# Side-chain swaps in an antibody Fv against a DUF433 protein

The target is a bacterial DUF433 domain-containing protein: MKFDRITFDPLVMGGKPCIRGMRITVGMIVGLIASGVNKEEILKLYPYLEPEDIDQALAYAAWRAEEIEISEVESKKVA

Starting antibody Fv, numbered sequentially along each chain: VH: DVQLQESGPSLVKPSQTLSLTCSVTGDLIGFQEWSWIRKFPGNRLEYMGYVLDEESTFYNPSLKSRISITRDTSKNQYYLDLNSVTTEDTATYYCANMNKFYWGQGTLVTVSA VL: DIVLTQSPATLSVTPGNSVSLSCRASQSVKKFLHWYQQKSHESPRLLIKYTSTLESGIPSRFSGSGSGTDFTLSINSVETEDFGMYFCQQLLQDPLTFGGGTKLEIK

Backbone model:
């Protein structure tokens, strides 16, 4: 699965997954959705965001949620 | 309607800890980046850092590890602690959200013997 | 740190004339450059976000342009209420940084 809108930069939000280099983390988007803020409302709050940014943030979060972490064997499955 | 309000002492003695509170109304502080910014005499602005959650913070290296930013989601508040202040820490302190561009009204803190 | 250099430090203008304020970054900030107005004893007021997007409620005589390292805030037909300090801010990298400001004053 390709997440070309998800960026990682240690100088931006401590390297957390962000949207296209902006200071908007995947976790912030997921948190808004979980709090009942829908996609259309998020786009109004953050007008630089595009609909596909939210779709990728949700898809990335879903992909990470299915990740199995076993410290010695599964270290290569990240990303 | 979102409001950020700084509160705390207006006068602090050198070597003490400067402690400020930001009270947020009209929005919940969870899952958001909350910042402190200060303005020195002479109009220089300095970004001090943010808290996102208890394990996700950033502190400007210029503050030489004297800074701590924390939050309490149950009170909808976040806090600034700046240790070992000197007269050079005299400034107007703002709480802010840099994603939504919210700013508090600012509180002047004077560090003086 | 990304250094933002604003020029001029002070700009004297007769109301009704147009002005341009400059902000130069020490390295590219892409489009993540924002402009604030600040009057004495007030908090900063956002004017322009992401280089050129006018904030809701800000008069259309304000506009922003530029990219990368060179940015301009333009004010068409300056009004008396426009006098005060103007700051640019980059929102690309930690630590976030501000320019030194331009004071807009009556000539």
């Amino acid at each position: 699965m390709k997440f070309d809108r998800i960026t990682f930069d240690p100088l931006v939000m401590g390297g957390k997954p962000c949207i296209r280099g902006m200071r908007i983390t995947v976790g912030m988007i997921v948190g808004l959705i979980a709090s009942g803020v829908n996609k259309e409302e998020i786009l109004k709050l953050y007008p630089y965001l595009e609909p596909e940014d939210i779709d990728q943030a949700l898809a990335y979060a879903a992909w990470r949620a299915e990740e199995i972490e076993i410290s010695e064997v599964e270290s290569k499955k990240v990303a | 309607d979102v409001q950020l309000q700084e509160s705390g002492p207006s006068l602090v003695k050198p070597s003490q800890t400067l402690s400020l509170t930001c009270s947020v109304t009209g929005d919940l502080i969870g899952f958001q980046e909350w910042s402190w910014i200060r303005k020195f005499p002479g109009n220089r602005l300095e970004y001090m850092g943010y808290v996102l959650d208890e394990e996700s913070t950033f502190y400007n290296p210029s503050l030489k590890s004297r800074i701590s930013i924390t939050r309490d989601t149950s009170k909808n508040q976040y806090y600034l602690d700046l240790n070992s202040v000197t007269t050079e820490d005299t400034a107007t302190y703002y709480c802010a959200n840099m994603n939504k561009f919210y700013w508090g009204q600012g509180t002047l803190v004077t560090v003086s013997a | 740190d990304i250094v933002l250099t604003q020029s001029p430090a002070t700009l004297s203008v007769t109301p009704g004339n147009s002005v341009s304020l400059s902000c130069r970054a020490s390295q590219s900030v892409k489009k993540f450059l924002h402009w604030y107005q600040q009057k004495s004893h007030e908090s900063p007021r956002l004017l322009i976000k992401y280089t050129s997007t006018l904030e809701s409620g800000i008069p259309s005589r304000f506009s922003g342009s530029g990219s990368g390292t060179d940015f301009t805030l333009s004010i068409n037909s300056v009004e008396t209420e426009d006098f005060g300090m103007y700051f640019c801010q980059q929102l690309l990298q930690d630590p976030l940084t501000f320019g030194g400001g331009t004071k807009l004053e009556i000539k």

All structures and outcomes described here are computed predictions, not experimental measurements.

## Light CDR3 and the surrounding loops

The first candidate pairs heavy Phe31Val with light Asp94Arg, and predicted binding is far weaker than for the starting design, which remains the template. In the template, light Asp94 forms a salt bridge with target Arg23, rests against target Leu11 and hydrogen-bonds to the backbones of target Leu11 and Met13. Heavy Phe31 lies on target Gly31. The candidate has no reliable placement, so its contacts are unknown, although an arginine facing target Arg23 would plausibly be repelled.

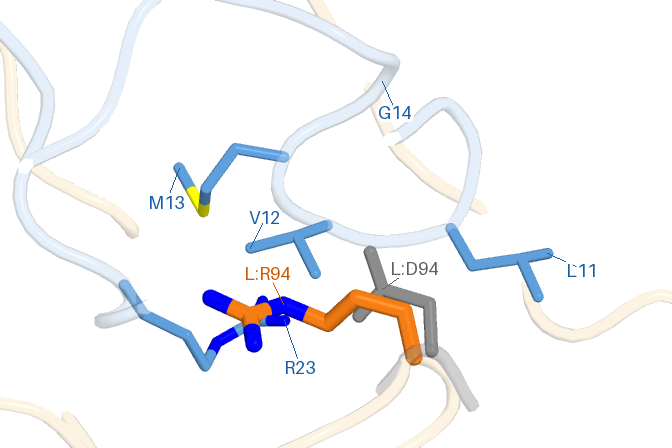
Light Asp94Arg is overlaid on the template pose, with the old side chain gray, the new one orange, and target Leu11 to Gly14 and Arg23 blue. Throughout, dashed lines are the polar contacts of just the one model drawn; the text follows the consensus of the predictions, so the two can differ.

In this binder, light Lys49Phe/Asp94His is predicted to reduce binding sharply. Light Lys49, a framework residue, only grazes target Pro47, so it has little direct contact to lose. Histidine at light 94 is mostly neutral and cannot supply the negative charge that pairs with target Arg23. The new contacts cannot be assigned, and the template stands.

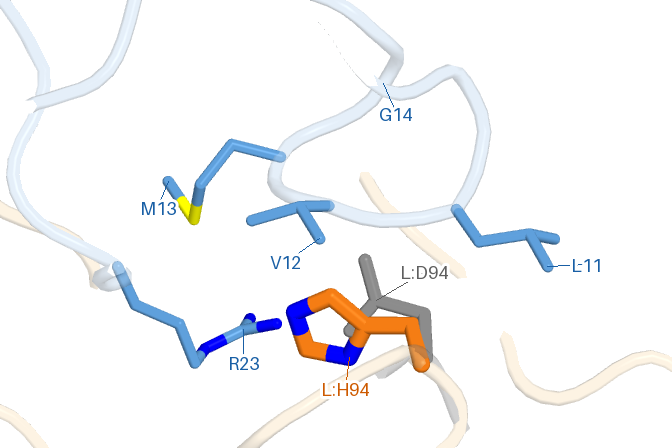
Light Asp94His is overlaid on the template pose beside target Leu11 to Gly14 and Arg23.

Next to the template, the light Phe32Leu/Asp94Thr candidate is expected to bind far worse. Light Phe32 in CDR1 covers target Gly21 and Met22, and leucine offers less surface. Threonine is close to aspartate in size and can hydrogen-bond, but it is uncharged. With no dependable model of the complex, either swap could contribute, and neither is kept.

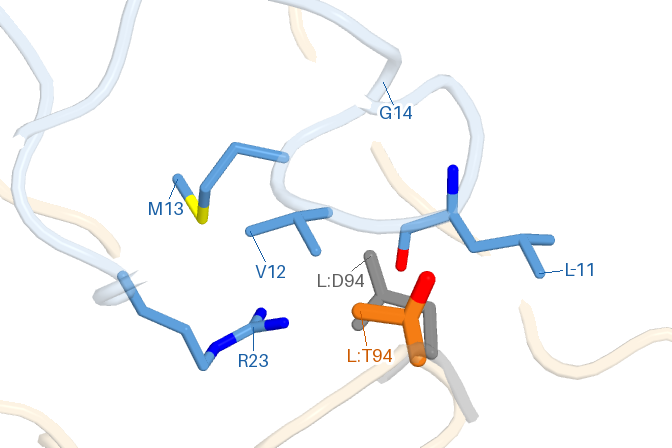
Light Asp94Thr is overlaid on the template pose near target Leu11 to Gly14 and Arg23.

## Heavy CDR1, heavy CDR2 and both CDR3 loops

The heavy Phe31Ile/Tyr50His candidate has an estimated affinity close to that of the template and is not adopted. Heavy Ile31 gives up the ring's contact with target Gly31 and only brushes target Gly27 and Met28, while heavy His50 lies against target Met13 as tyrosine does. Elsewhere, heavy Leu52 gains contact with target Met13, and heavy Asn99 with target Met28. These gains may offset the smaller side chains.

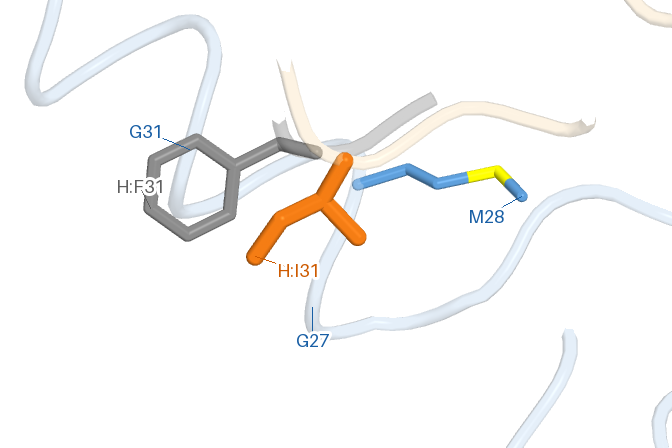
Heavy Phe31Ile is shown with target Gly27, Met28 and Gly31.

Once heavy Ile29Met and light Leu91Phe are introduced, the modelled interaction strengthens, and this candidate becomes the template. Neither isoleucine nor methionine at heavy 29 holds a consistent target contact at this stage. Light Phe91 sits against target Arg23, as leucine does before it. An aromatic ring can interact favorably with arginine's positive charge, but the contact partners are unchanged and do not reveal which swap helps.

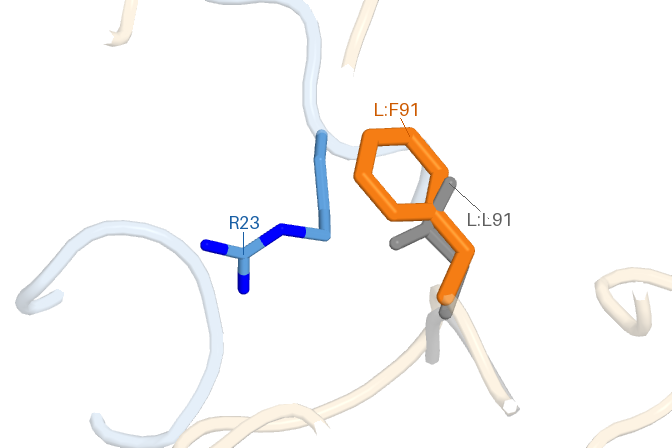
Light Leu91Phe is shown beside target Arg23.

Computed binding after heavy Tyr50Ser and light Asp94Phe is far weaker than for the new template. Serine removes the heavy CDR2 ring that meets target Met13, and phenylalanine puts a bulky nonpolar group where the acid pairs with target Arg23. Both are plausible costs, but the candidate's position on the target is uncertain. It is set aside.

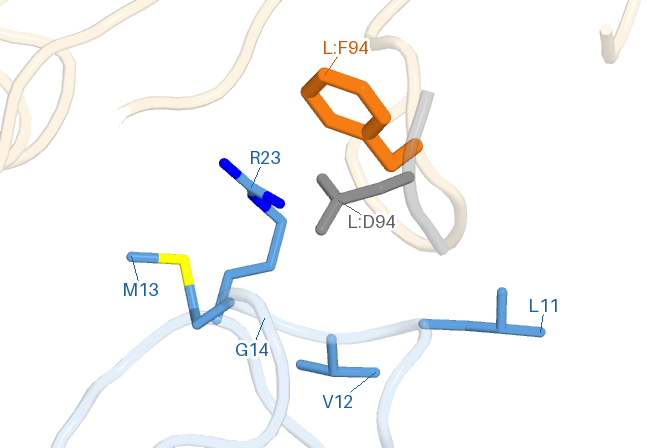
Light Asp94Phe is shown with target Leu11 to Gly14 and Arg23.

Heavy Met98Asp together with light Leu92Lys boosts predicted binding, and both swaps enter the template. Heavy 98 has no persistent target contact in either form. Light Leu92 skims target Leu11, Val12, Gly21 and Arg23, whereas lysine skims only Val12. Other contacts shift: heavy Met29 now reaches target Ser35 and Val37, and the heavy Gly30 backbone hydrogen-bonds to target Ser35. Heavy Leu52 leaves target Met28, and hydrogen bonds are lost from heavy Ser56 to target Lys16 and from heavy Asn99 to the target Arg23 backbone. The swapped residues' own contacts do not explain the gain, which may be indirect.

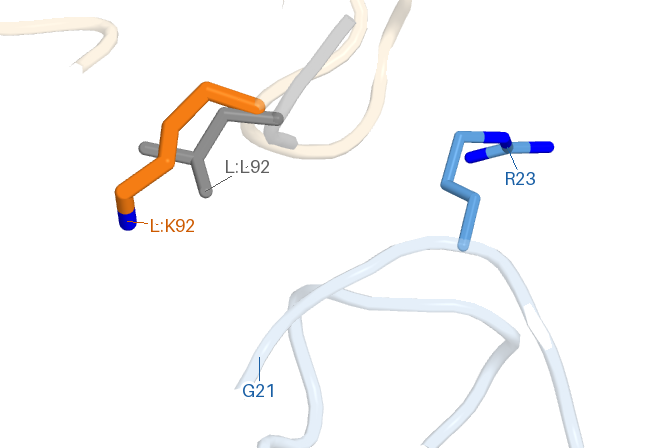
Light Leu92Lys is shown with target Gly21 and Arg23.

Relative to this template, the candidate with heavy Asn99Ile and light Asp94Met is predicted to bind far worse. Heavy Asn99 now makes only glancing contact with target Met28 and Tyr46, while light Asp94 retains its salt bridge and hydrogen bonds. Methionine is flexible but cannot reproduce carboxylate chemistry. No trustworthy arrangement emerges for the new side chains, and both are dropped.

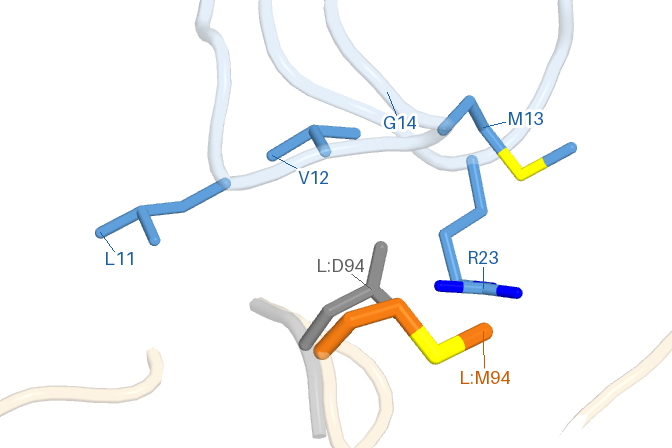
Light Asp94Met is overlaid on the template pose beside target Leu11 to Gly14 and Arg23.

For light Lys92Asn/Leu96Met, affinity is estimated to be about that of the template, which is retained. Light Asn92 grazes target Val12 just as lysine does, and light Met96 takes over leucine's contact with target Arg23. This suggests that a positive charge at light 92 is dispensable and that light 96 accepts another nonpolar side chain of similar size.

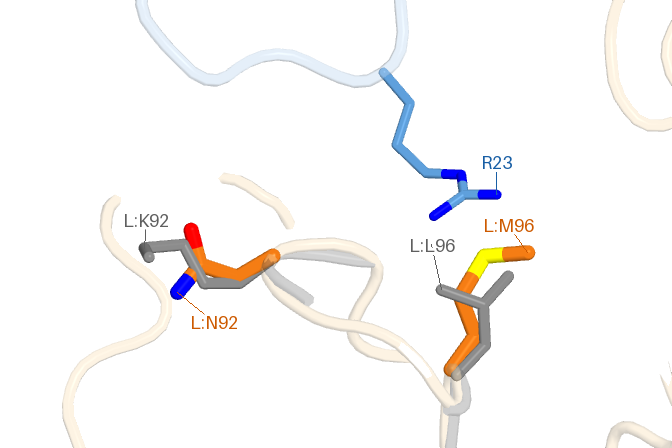
Light Lys92Asn/Leu96Met is shown with target Arg23.

With light Phe32Tyr/Asp94Gly in place, the computed interaction weakens greatly. Tyrosine adds only a hydroxyl to the ring that covers target Gly21 and Met22. Glycine removes the side chain facing target Arg23 and may loosen the backbone that bonds to target Leu11. The resulting contacts are unresolved, and the template is unchanged.

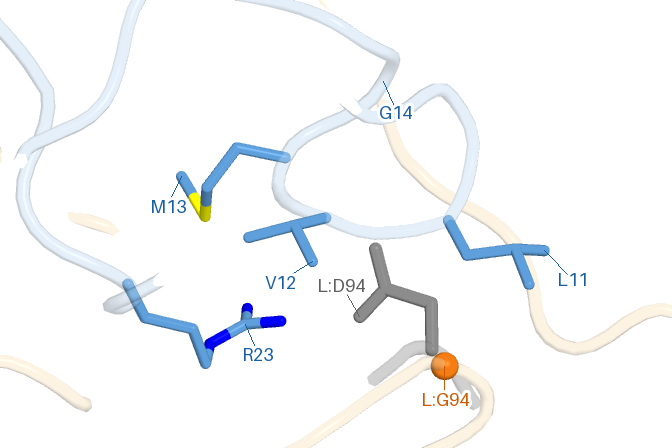
Light Asp94Gly is overlaid on the template pose near target Leu11 to Gly14 and Arg23.

Binding after heavy Tyr50Trp and light Asp94Gly is predicted to be far weaker, and neither swap is carried forward. Tryptophan enlarges the ring next to target Met13, though no reliable complex shows whether it fits. Glycine at light 94 has now fared badly with different partner swaps, which points to the missing aspartate as a shared cause.

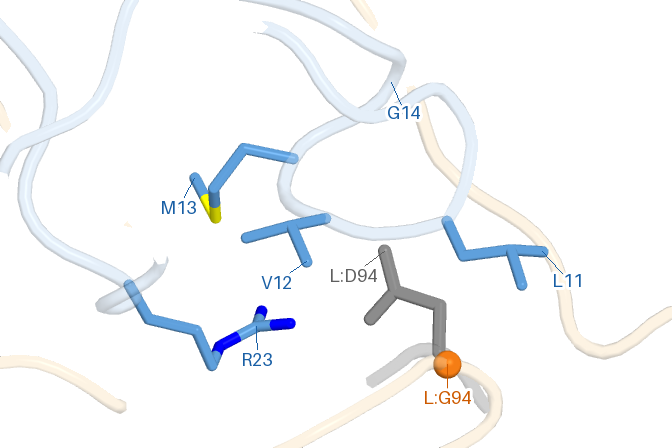
Light Asp94Gly from this candidate is overlaid on the template pose with target Leu11 to Gly14 and Arg23.

## The heavy-chain loops and the light-chain site at target Arg23

Heavy Gly30Arg/Glu54Asp improves modelled binding and becomes the template. Heavy Asp54 keeps glutamate's salt bridge to target Lys16 with a shorter side chain. Heavy Arg30 loses glycine's backbone hydrogen bond to target Ser35 and only brushes target Leu32. Heavy Met29 also leaves target Ser35, and heavy Phe31 trades target Gly27 for Leu32. Heavy Asn99 settles against target Tyr46, and light Thr53 against target Tyr48. Closer contact with these hydrophobic and aromatic side chains may account for the gain, but neither swap can be credited alone.

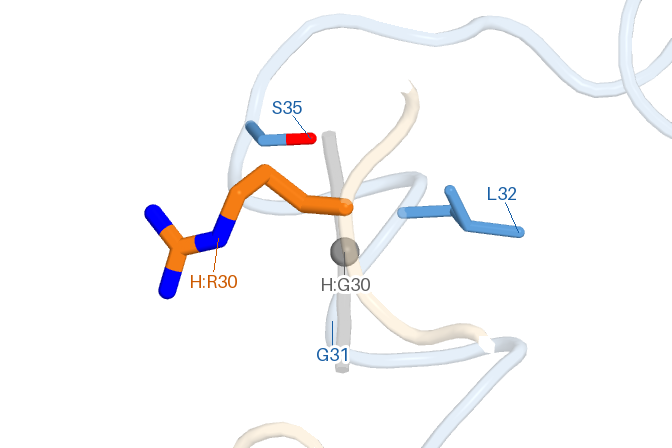
Heavy Gly30Arg is shown with target Gly31, Leu32 and Ser35.

Compared with the updated template, the candidate carrying heavy Gln32Glu and light Phe91Ser is expected to bind worse. Heavy Gln32 lightly touches target Met28 and Tyr46, and glutamate forms a hydrogen bond to that tyrosine. Light Ser91 scarcely reaches target Arg23, against which the phenylalanine rests. Heavy Asn99 gains contact with that arginine and a hydrogen bond to its backbone, and heavy Lys100 meets target Tyr46, but light Thr53 loses both its packing and its hydrogen bond with target Tyr48. The losses appear to outweigh the gains, and the template stays.

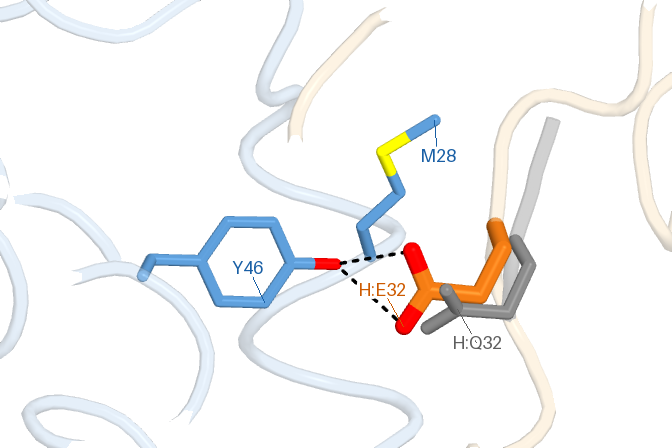
Heavy Gln32Glu is shown with target Met28 and Tyr46.

The candidate with heavy Lys100Leu and light Phe91Ser has an estimated affinity near the template's and does not replace it. Heavy Lys100 lies against target Leu45, whereas leucine finds no lasting partner, and light Ser91 again makes only marginal contact with target Arg23. These reduced contacts do not explain the even result. Losing the ring at light 91 evidently need not be costly in every pairing.

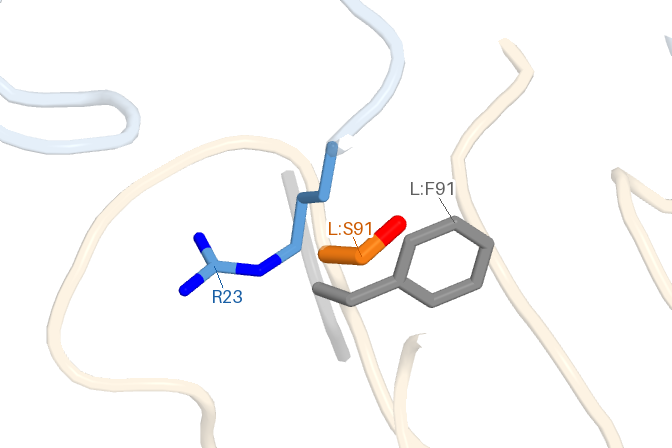
Light Phe91Ser is shown beside target Arg23.

Once heavy Leu52Phe and light Asp94Val are introduced, the predicted interaction weakens severely, and the template is kept. Heavy Phe52 preserves leucine's contacts with target Met13 and Lys16. Light Val94 keeps the packing and backbone hydrogen bond with target Leu11 but loses the hydrogen bond to the target Met13 backbone and the salt bridge to target Arg23. Heavy Phe31 slides from target Gly31 and Leu32 to Gly27, and heavy Tyr50 leaves target Met13. Heavy Asn99 gains a hydrogen bond to the target Arg23 backbone, and heavy Lys100 meets target Tyr46. Holding target Leu11 thus appears insufficient without the carboxylate.

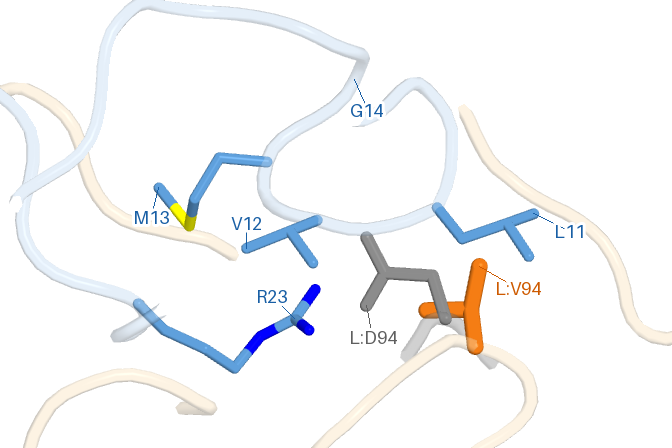
Light Asp94Val is shown with target Leu11 to Gly14 and Arg23.

## The whole interface

The best design carries heavy Ile29Met/Gly30Arg/Glu54Asp/Met98Asp and light Leu91Phe/Leu92Lys. It is predicted to bind far better than the starting design, and its interface is modelled with confidence.

Final sequence: VH: DVQLQESGPSLVKPSQTLSLTCSVTGDLMRFQEWSWIRKFPGNRLEYMGYVLDDESTFYNPSLKSRISITRDTSKNQYYLDLNSVTTEDTATYYCANDNKFYWGQGTLVTVSA VL: DIVLTQSPATLSVTPGNSVSLSCRASQSVKKFLHWYQQKSHESPRLLIKYTSTLESGIPSRFSGSGSGTDFTLSINSVETEDFGMYFCQQFKQDPLTFGGGTKLEIK

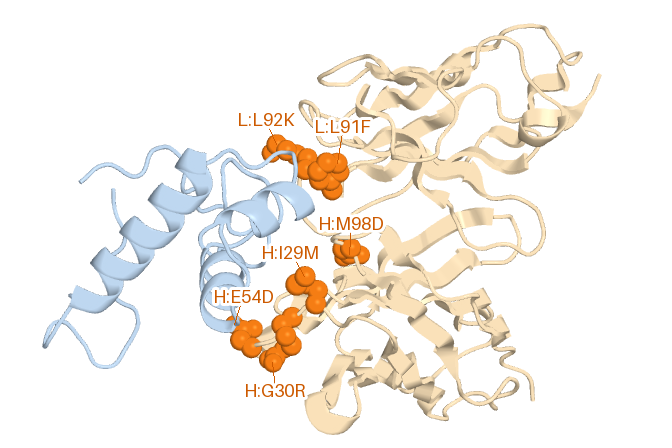
The final complex shows the target in pale blue and the binder in pale orange, with side chains that differ from the start as orange spheres.

Above all, the predictions favor aspartate at light 94, where a short acid can engage both target Arg23 and the target Met13 backbone. Every candidate with a basic, neutral polar, aromatic, aliphatic or glycine replacement fares far worse, although each also carries a second swap and glutamate is untested. Heavy Glu33, never varied, also forms a salt bridge with target Arg23. Nonpolar side chains suit the neighboring sites: leucine or methionine at light 96 and, less certainly, phenylalanine at light 91.

On the heavy chain, the favored design places hydrophobic Met29 against target Leu32 and Leu45, and Phe31 on the target helix bearing Met28, Gly31 and Leu32. A ring at heavy 50 and leucine at heavy 52 cover target Met13, while an acid at heavy 54 pairs with target Lys16. Light Phe32 lies on target Gly21, and light Lys49, Tyr50 and Thr53 gather around target Tyr48. Heavy 30, heavy 98 and light 92 make little direct contact and accept charged residues. The predictions favor exploring such peripheral positions while avoiding loss of the acid at light 94.